# Designing a minibinder against receptor-type tyrosine-protein phosphatase beta

The surface covered by the binder lay on a fibronectin type-III domain of human receptor-type tyrosine-protein phosphatase beta. It consisted mostly of beta strands, with exposed methionine, leucine and aromatic side chains among charged ones. Against it rested a 71-residue minibinder, two helices joined by a loop.

Target sequence: PSPVKDIGISTKANSLLISWSHGSGNVERYRLMLMDKGILVHGGVVDKHATSYAFHGLTPGYLYNLTVMTEAAGLQNYRWKLVRTA

Starting binder: FESLTELWANFFREIGGFMKEVEERVEKEPPDDIEPSKKDDKLMHKYFKEFQKRNKKDIKELAKKEKAKSQ

A model of the two together, with the target as the first chain:
Amino acid sequence: PSPVKDIGISTKANSLLISWSHGSGNVERYRLMLMDKGILVHGGVVDKHATSYAFHGLTPGYLYNLTVMTEAAGLQNYRWKLVRTA
Amino acid sequence: FESLTELWANFFREIGGFMKEVEERVEKEPPDDIEPSKKDDKLMHKYFKEFQKRNKKDIKELAKKEKAKSQ
């Protein structure tokens, strides 16, 4: 599967709303991973039709690694960004 | 590993030093979201491919398990 084309982020003090555009190829699910210095803080899995996901309960003003994984048939790809809460 | 989320969490933990270096460098920049540099992205991709090779069997097994649960 291809990575998502874009990642859009809407930030608040303790939440992040993540949006993306589907990449090309077959995708069975998306895996959302939010990390702090390599440590998973929150994770989520959404189906192939989803284009958004929200993280809640975050620390304001904190820098996170956001990774969006695309998965199909035991194959995966990813796109990543760094994002700061308000 | 019991899930793909746990497996990939382990990946990011293994490269935690790299993640910390990137975060510390970016901490000094003003924007709310930041594209990784081309250098950082290239290193991340190298680590990703190396981890996939090492864990090929586990990834396949867990993907099969997750697909069965979603049916």
């Amino acid at each position: 599967p291809s990575p998502v084309k874009d990642i859009g982020i809407s930030t608040k003090a303790n939440s992040l709303l993540i949006s993306w555009s589907h990449g090309s190829g077959n995708v069975e699910r998306y895996r959302l991973m939010l990390m702090d210095k390599g440590i998973l803080v929150h994770g989520g899995v959404v189906d192939k039709h989803a284009t958004s996901y929200a993280f809640h309960g975050l620390t304001p003003g904190y820098l996170y690694n956001l990774t969006v994984m695309t998965e199909a048939a035991g194959l995966q790809n990813y796109r990543w960004k760094l994002v700061r809460t308000a | 590993f019991e899930s793909l989320t746990e497996l990939w969490a382990n990946f990011f933990r293994e490269i935690g030093g790299f993640m910390k270096e990137v975060e510390e460098r970016v901490e000094k920049e003003p924007p709310d979201d930041i594209e990784p540099s081309k250098k950082d992205d290239k290193l991340m991709h190298k680590y990703f491919k190396e981890f996939q090779k090492r864990n090929k069997k586990d990834i396949k097994e867990l993907a099969k398990k997750e697909k069965a649960k979603s049916q």

All structures and binding outcomes here were computational estimates, and none was measured. Each candidate was made from, and compared with, the template, meaning the best design up to that point. Residues belong to the binder unless assigned to the target.

## I34W and F48H

The predicted effect of I34W and F48H was weaker binding. In helix 2, F48 had touched the target's M69, Q76 and Y78, whereas the smaller, more polar histidine reached only Y78. In the loop, W34 lost the backbone pairing with target L82, bonding to target K81 instead. Either loss could have mattered.

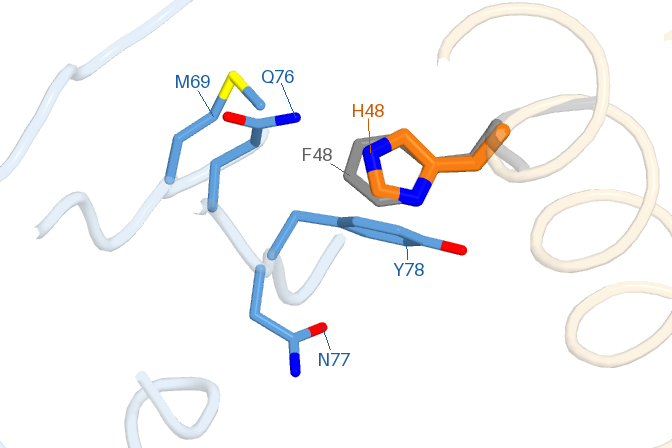
F48H beside target M69, Q76, N77 and Y78, with the old side chain gray, the new one orange and target residues blue. These views use one predicted model apiece and draw its polar contacts as dashes; the text counts only contacts that most of the models share.

## T5A, A9V and R13D

With T5A, A9V and R13D in helix 1, the candidate was predicted to bind much like the template. Alanine gave up the hydrogen bond to target R31, valine still met target L40, and aspartate lost contact with target G38 and I39. The lost contacts seemed dispensable.

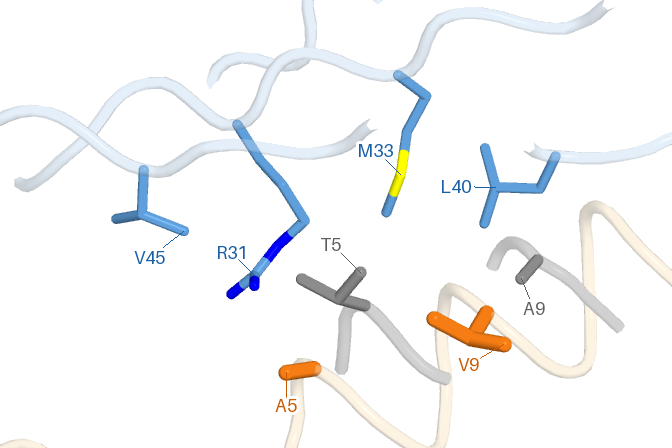
A9V and T5A with target R31, M33, L40 and V45.

## P36W and M44S

P36W and M44S yielded a binder modelled to grip far less firmly. Loop residue 36 still touched target W80. In helix 2, serine replaced methionine's packing against target Y78 with hydrogen bonding. Lost nonpolar cover was a plausible cause, though removing the rigid proline may also have disturbed the loop.

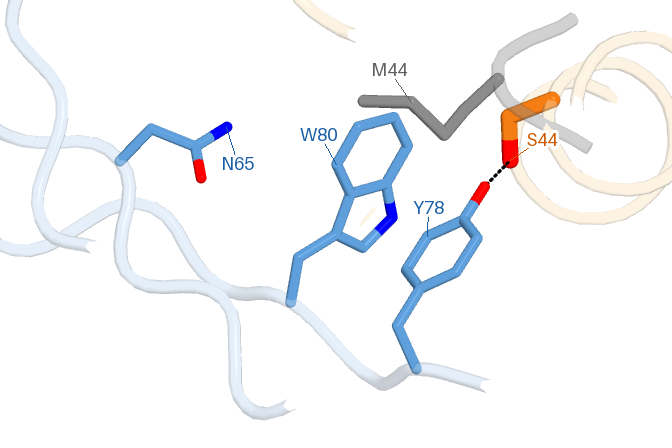
M44S with target N65, Y78 and W80.

## W8M and M19Q

Once helix 1 acquired W8M and M19Q, the complex was expected to be less stable. Methionine kept tryptophan's contacts with target M33 and M69 but missed Q76. Glutamine hydrogen-bonded to target N65 but abandoned the packing against target K37 and G38, apparently a poor exchange.

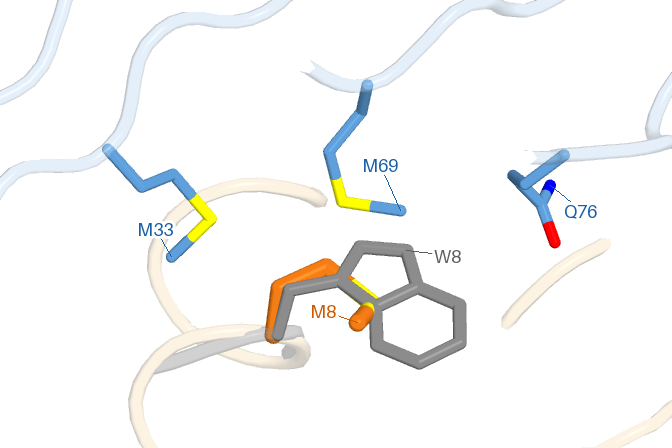
W8M with target M33, M69 and Q76.

## E27A and K56R

E27A and K56R were predicted to make binding neither stronger nor weaker. Alanine, at the end of helix 1, lost glutamate's salt bridge and hydrogen bond to target R84, while position 56 made no lasting contact either way. Exposed salt bridges often contribute little because water competes for both charges.

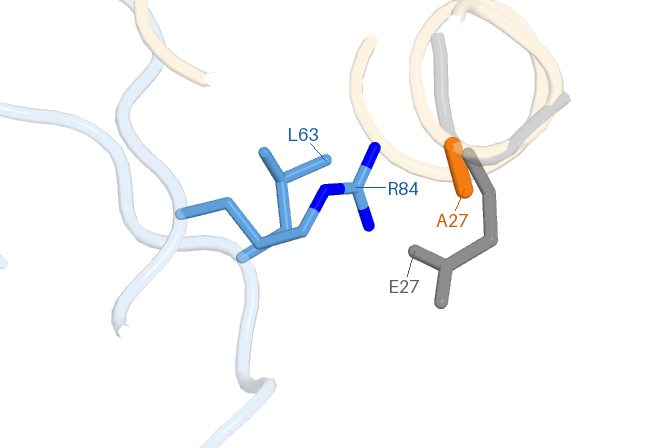
E27A with target L63 and R84.

## W8T and D41W

Swapping in W8T and D41W gave a much weaker predicted binder. Threonine still reached target M33 and M69 and hydrogen-bonded to Q76, but offered far less surface than tryptophan. In helix 2, W41 leaned on target W80 without aspartate's hydrogen bond. The penalty could not be divided between them.

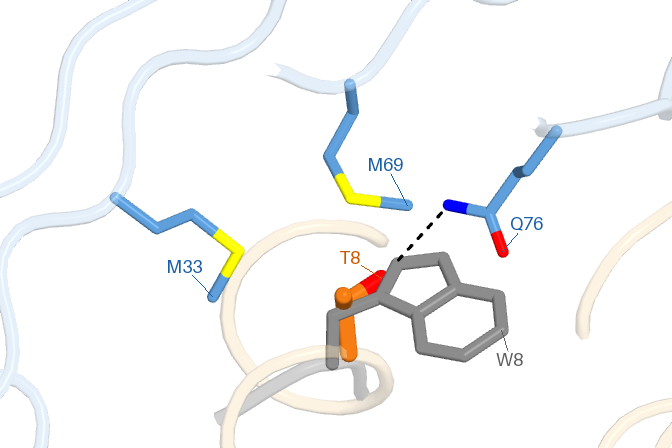
W8T with target M33, M69 and Q76.

## E23Q, V26A and E29L

E23Q, V26A and E29L yielded a firmer predicted grip, and this candidate became the template. In helix 1, E23 had formed a salt bridge with target K37 but sat near the like-charged target D36. Neutral glutamine hydrogen-bonded to D36 and to the backbone of target K37 and L63. A26 loosened contact with target L63 and L82, and loop residue 29 still only grazed target R84. Relief of repulsion was the most plausible explanation, although no change was tested alone.

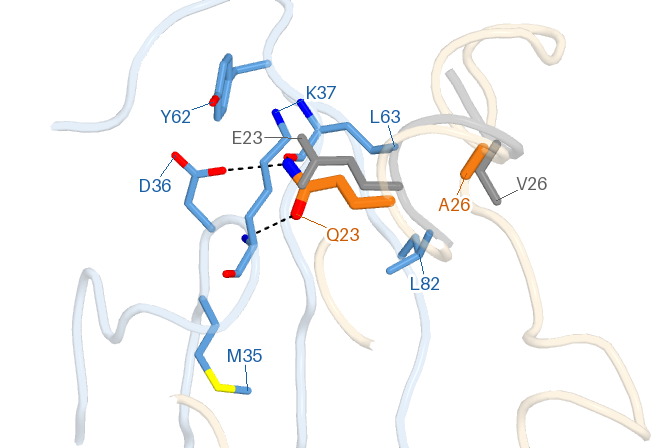
E23Q and V26A with target M35, D36, K37, Y62, L63 and L82.

## T5Y and K67N

With T5Y and K67N, the modelled complex was about as stable as before. Tyrosine traded the hydrogen bond to target R31 for contact with target L40. Late in helix 2, asparagine replaced a salt bridge to target E28 with hydrogen bonds to E28 and its neighbour R29. These exchanges apparently balanced.

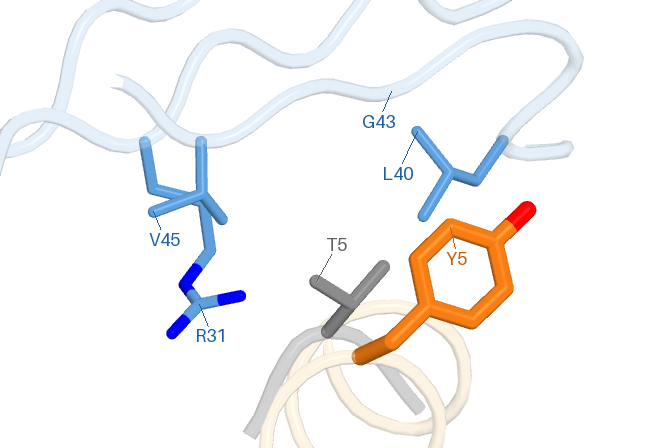
T5Y with target R31, L40, G43 and V45.

## E27Y and E66W

The expected effect of E27Y and E66W was to weaken binding. Tyrosine lost this template's salt bridge to target K37, though it met target L63 and R84. In helix 2, tryptophan rested against target R29 but forfeited salt bridges to both R29 and R31. That loss may have outweighed removing an acid near target E71.

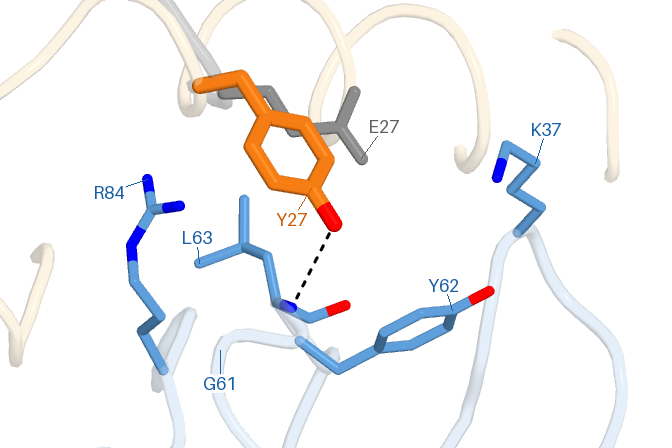
E27Y with target K37, G61, Y62, L63 and R84.

## T5D and H45D

Introducing T5D and H45D left predicted binding level with the template. D5 turned the hydrogen bond with target R31 into a salt bridge. In helix 2, D45 retained the bond to target Y78, which used the binder's backbone and so needed no particular side chain.

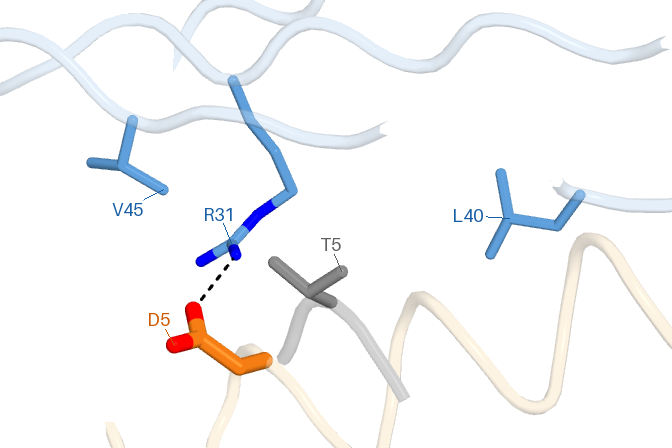
T5D with target R31, L40 and V45.

## Q23R and K67S

Q23R and K67S produced a binder computed to hold less firmly. Arginine touched target K37 but lost glutamine's hydrogen bonds to D36 and the nearby target backbone. Serine lost the salt bridge to target E28. Since asparagine had been tolerated at 67 without that bridge, position 23 was the likelier cause.

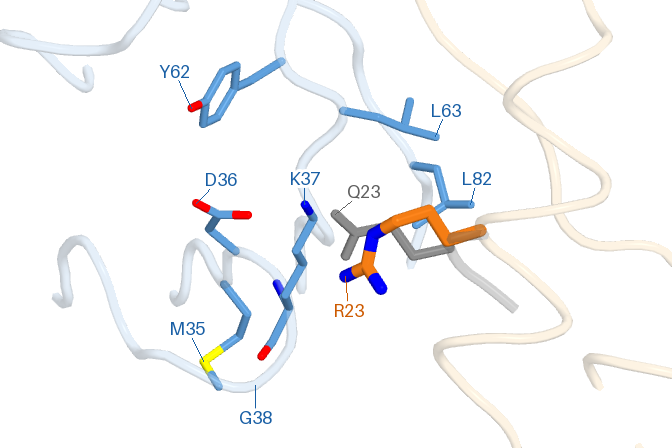
Q23R with target M35, D36, K37, G38, Y62, L63 and L82.

## P30A and D58E

After P30A and D58E, the complex was expected to remain about as stable. Neither original residue had held the target. A30 in the loop only brushed target R84, and E58 in helix 2 stayed clear.

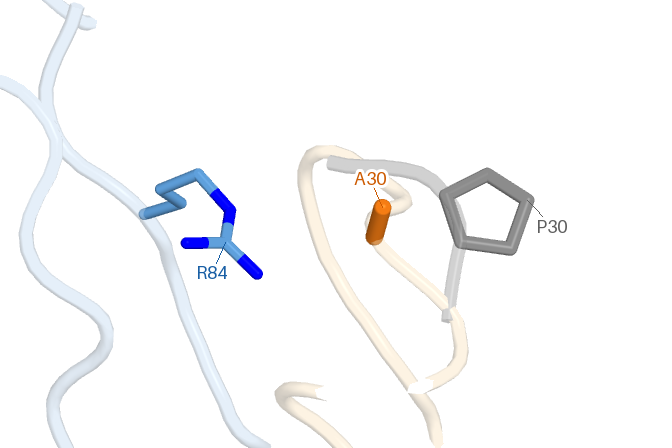
P30A with target R84.

## G16L and P36I

G16L and P36I left modelled binding strength about unchanged. Leucine in helix 1 reached target G38 and I39, and isoleucine added target L82 to proline's contacts with W80 and K81. Meanwhile R13 lost its backbone bond to target G38 and D33 its salt bridge to target K81, perhaps cancelling the gains.

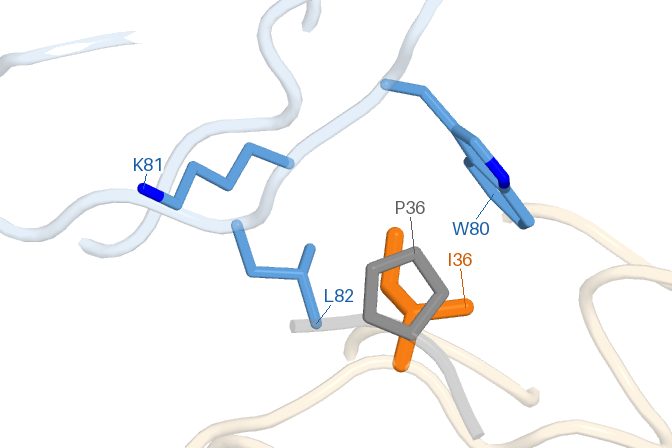
P36I with target W80, K81 and L82.

## E27A and Q52E

Swapping in E27A and Q52E gave a stronger predicted binder, which became the template. Alanine surrendered the salt bridge to target K37 and most contact with target L63. In helix 2, E52 kept glutamine's hydrogen bond to target Q76 and nestled against it as well. E27A had earlier appeared neutral, which pointed toward Q52E, but the template and accompanying change had differed.

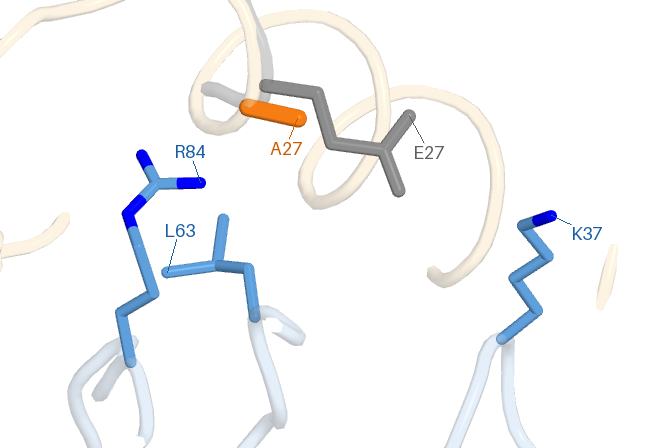
E27A with target K37, L63 and R84.

## D32N and E52A

D32N and E52A yielded a binder predicted to grip about as firmly. In the loop, N32 kept the backbone pairing with target R84 without the salt bridge. A52 largely released target Q76, while I59 gained contact with it. This cautioned against treating E52 as essential.

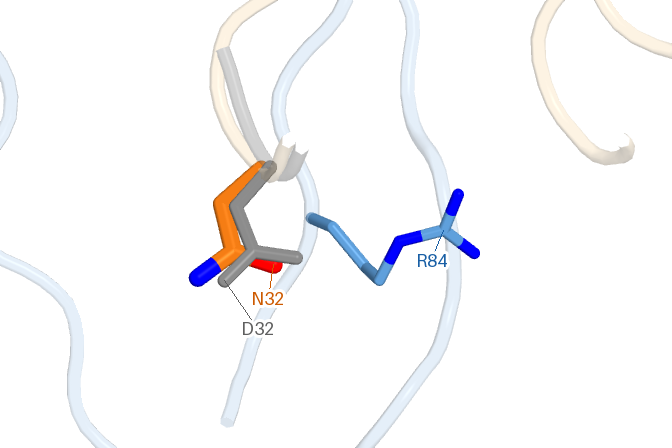
D32N with target R84.

## W8Q, M44W and A63H

With W8Q, M44W and A63H, the computed complex was far less stable. Q8 hydrogen-bonded to target Q76 but lost target M69. W44 added target T67 to its contacts with Y78 and W80, while F18 lost hold of that tryptophan. In helix 2, H63 made new hydrogen bonds to target E28, R29, A73 and G74. These additions may have failed to offset removing W8 or crowding position 44.

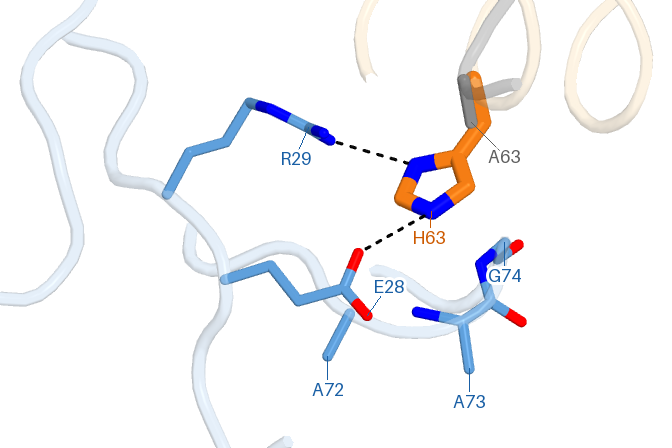
A63H with target E28, R29, A72, A73 and G74.

## E24D, D32N and K39E

The expected effect of E24D, D32N and K39E on binding was negligible. D24 in helix 1 gained a salt bridge to target K37, N32 exchanged its salt bridge to target R84 for a hydrogen bond, and position 39 stayed off the interface.

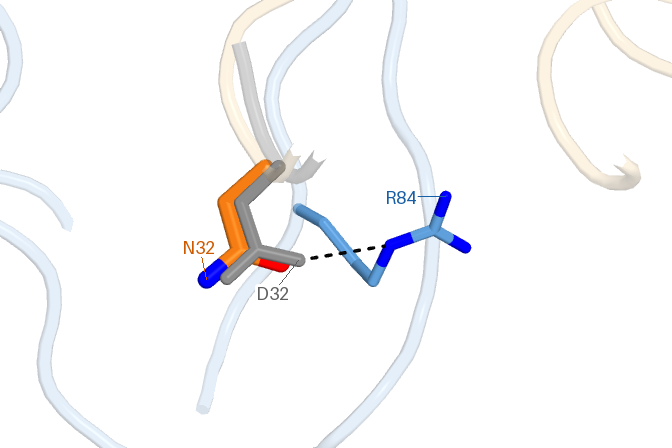
D32N beside target R84.

## F1P and D32N

With F1P and D32N swapped in, the candidate was predicted to bind more strongly and became the template. N32 again hydrogen-bonded to target R84 in place of the salt bridge, and position 1 had no stable contact before or after. Because earlier candidates carrying D32N had shown no gain, the contacts did not explain this result.

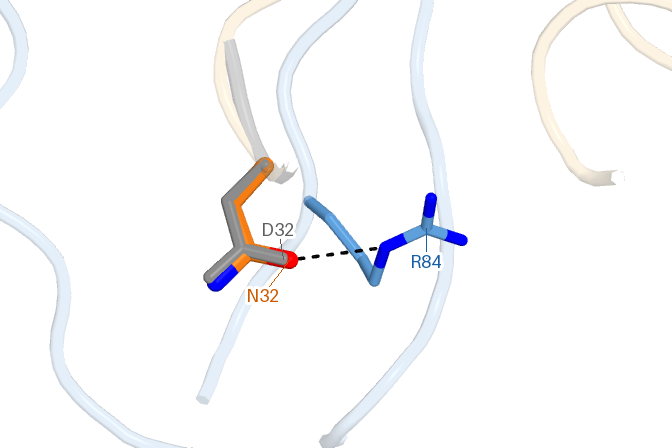
D32N next to target R84.

## The resulting design

That last candidate was the best overall, with a confidently modelled interface and far better predicted binding than the start. It carried F1P, E23Q, V26A, E27A, E29L, D32N and Q52E.

Final binder: PESLTELWANFFREIGGFMKEVQERAAKLPPNDIEPSKKDDKLMHKYFKEFEKRNKKDIKELAKKEKAKSQ

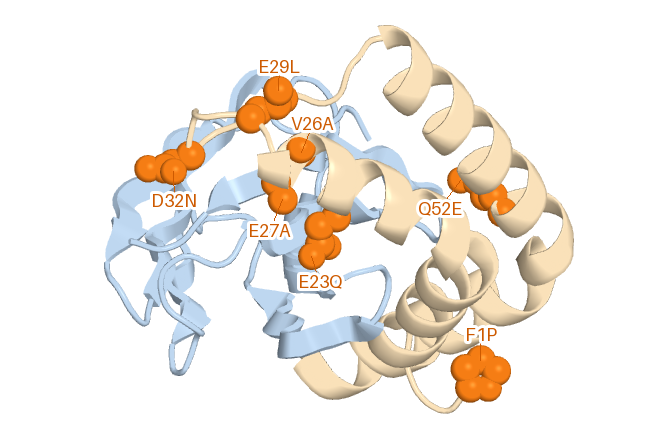
The final complex, with the target pale blue, the binder pale orange and side chains that differ from the start as orange spheres.

## What the predictions favored

The predictions favored large nonpolar side chains over the target's strands: W8 and F48 around target M69 and Q76, F12 and M19 around target M35, and M44 against target Y78 and W80. Every candidate replacing W8, M19, M44 or F48 fared worse, though always with accompanying changes, and F12 was never varied.

Among polar positions, they favored neutral glutamine at 23, beside target D36 and K37, over either charge tried. They were also consistent with keeping D41 bonded to target W80, an acid at 66 facing target R29 and R31, and the loop's backbone paired with target L82 and R84. Position 5 accepted varied side chains, and salt bridges from 27 and 32 appeared unnecessary. The main thing to avoid was trading broad nonpolar contact for a smaller polar side chain, even one that made a new hydrogen bond.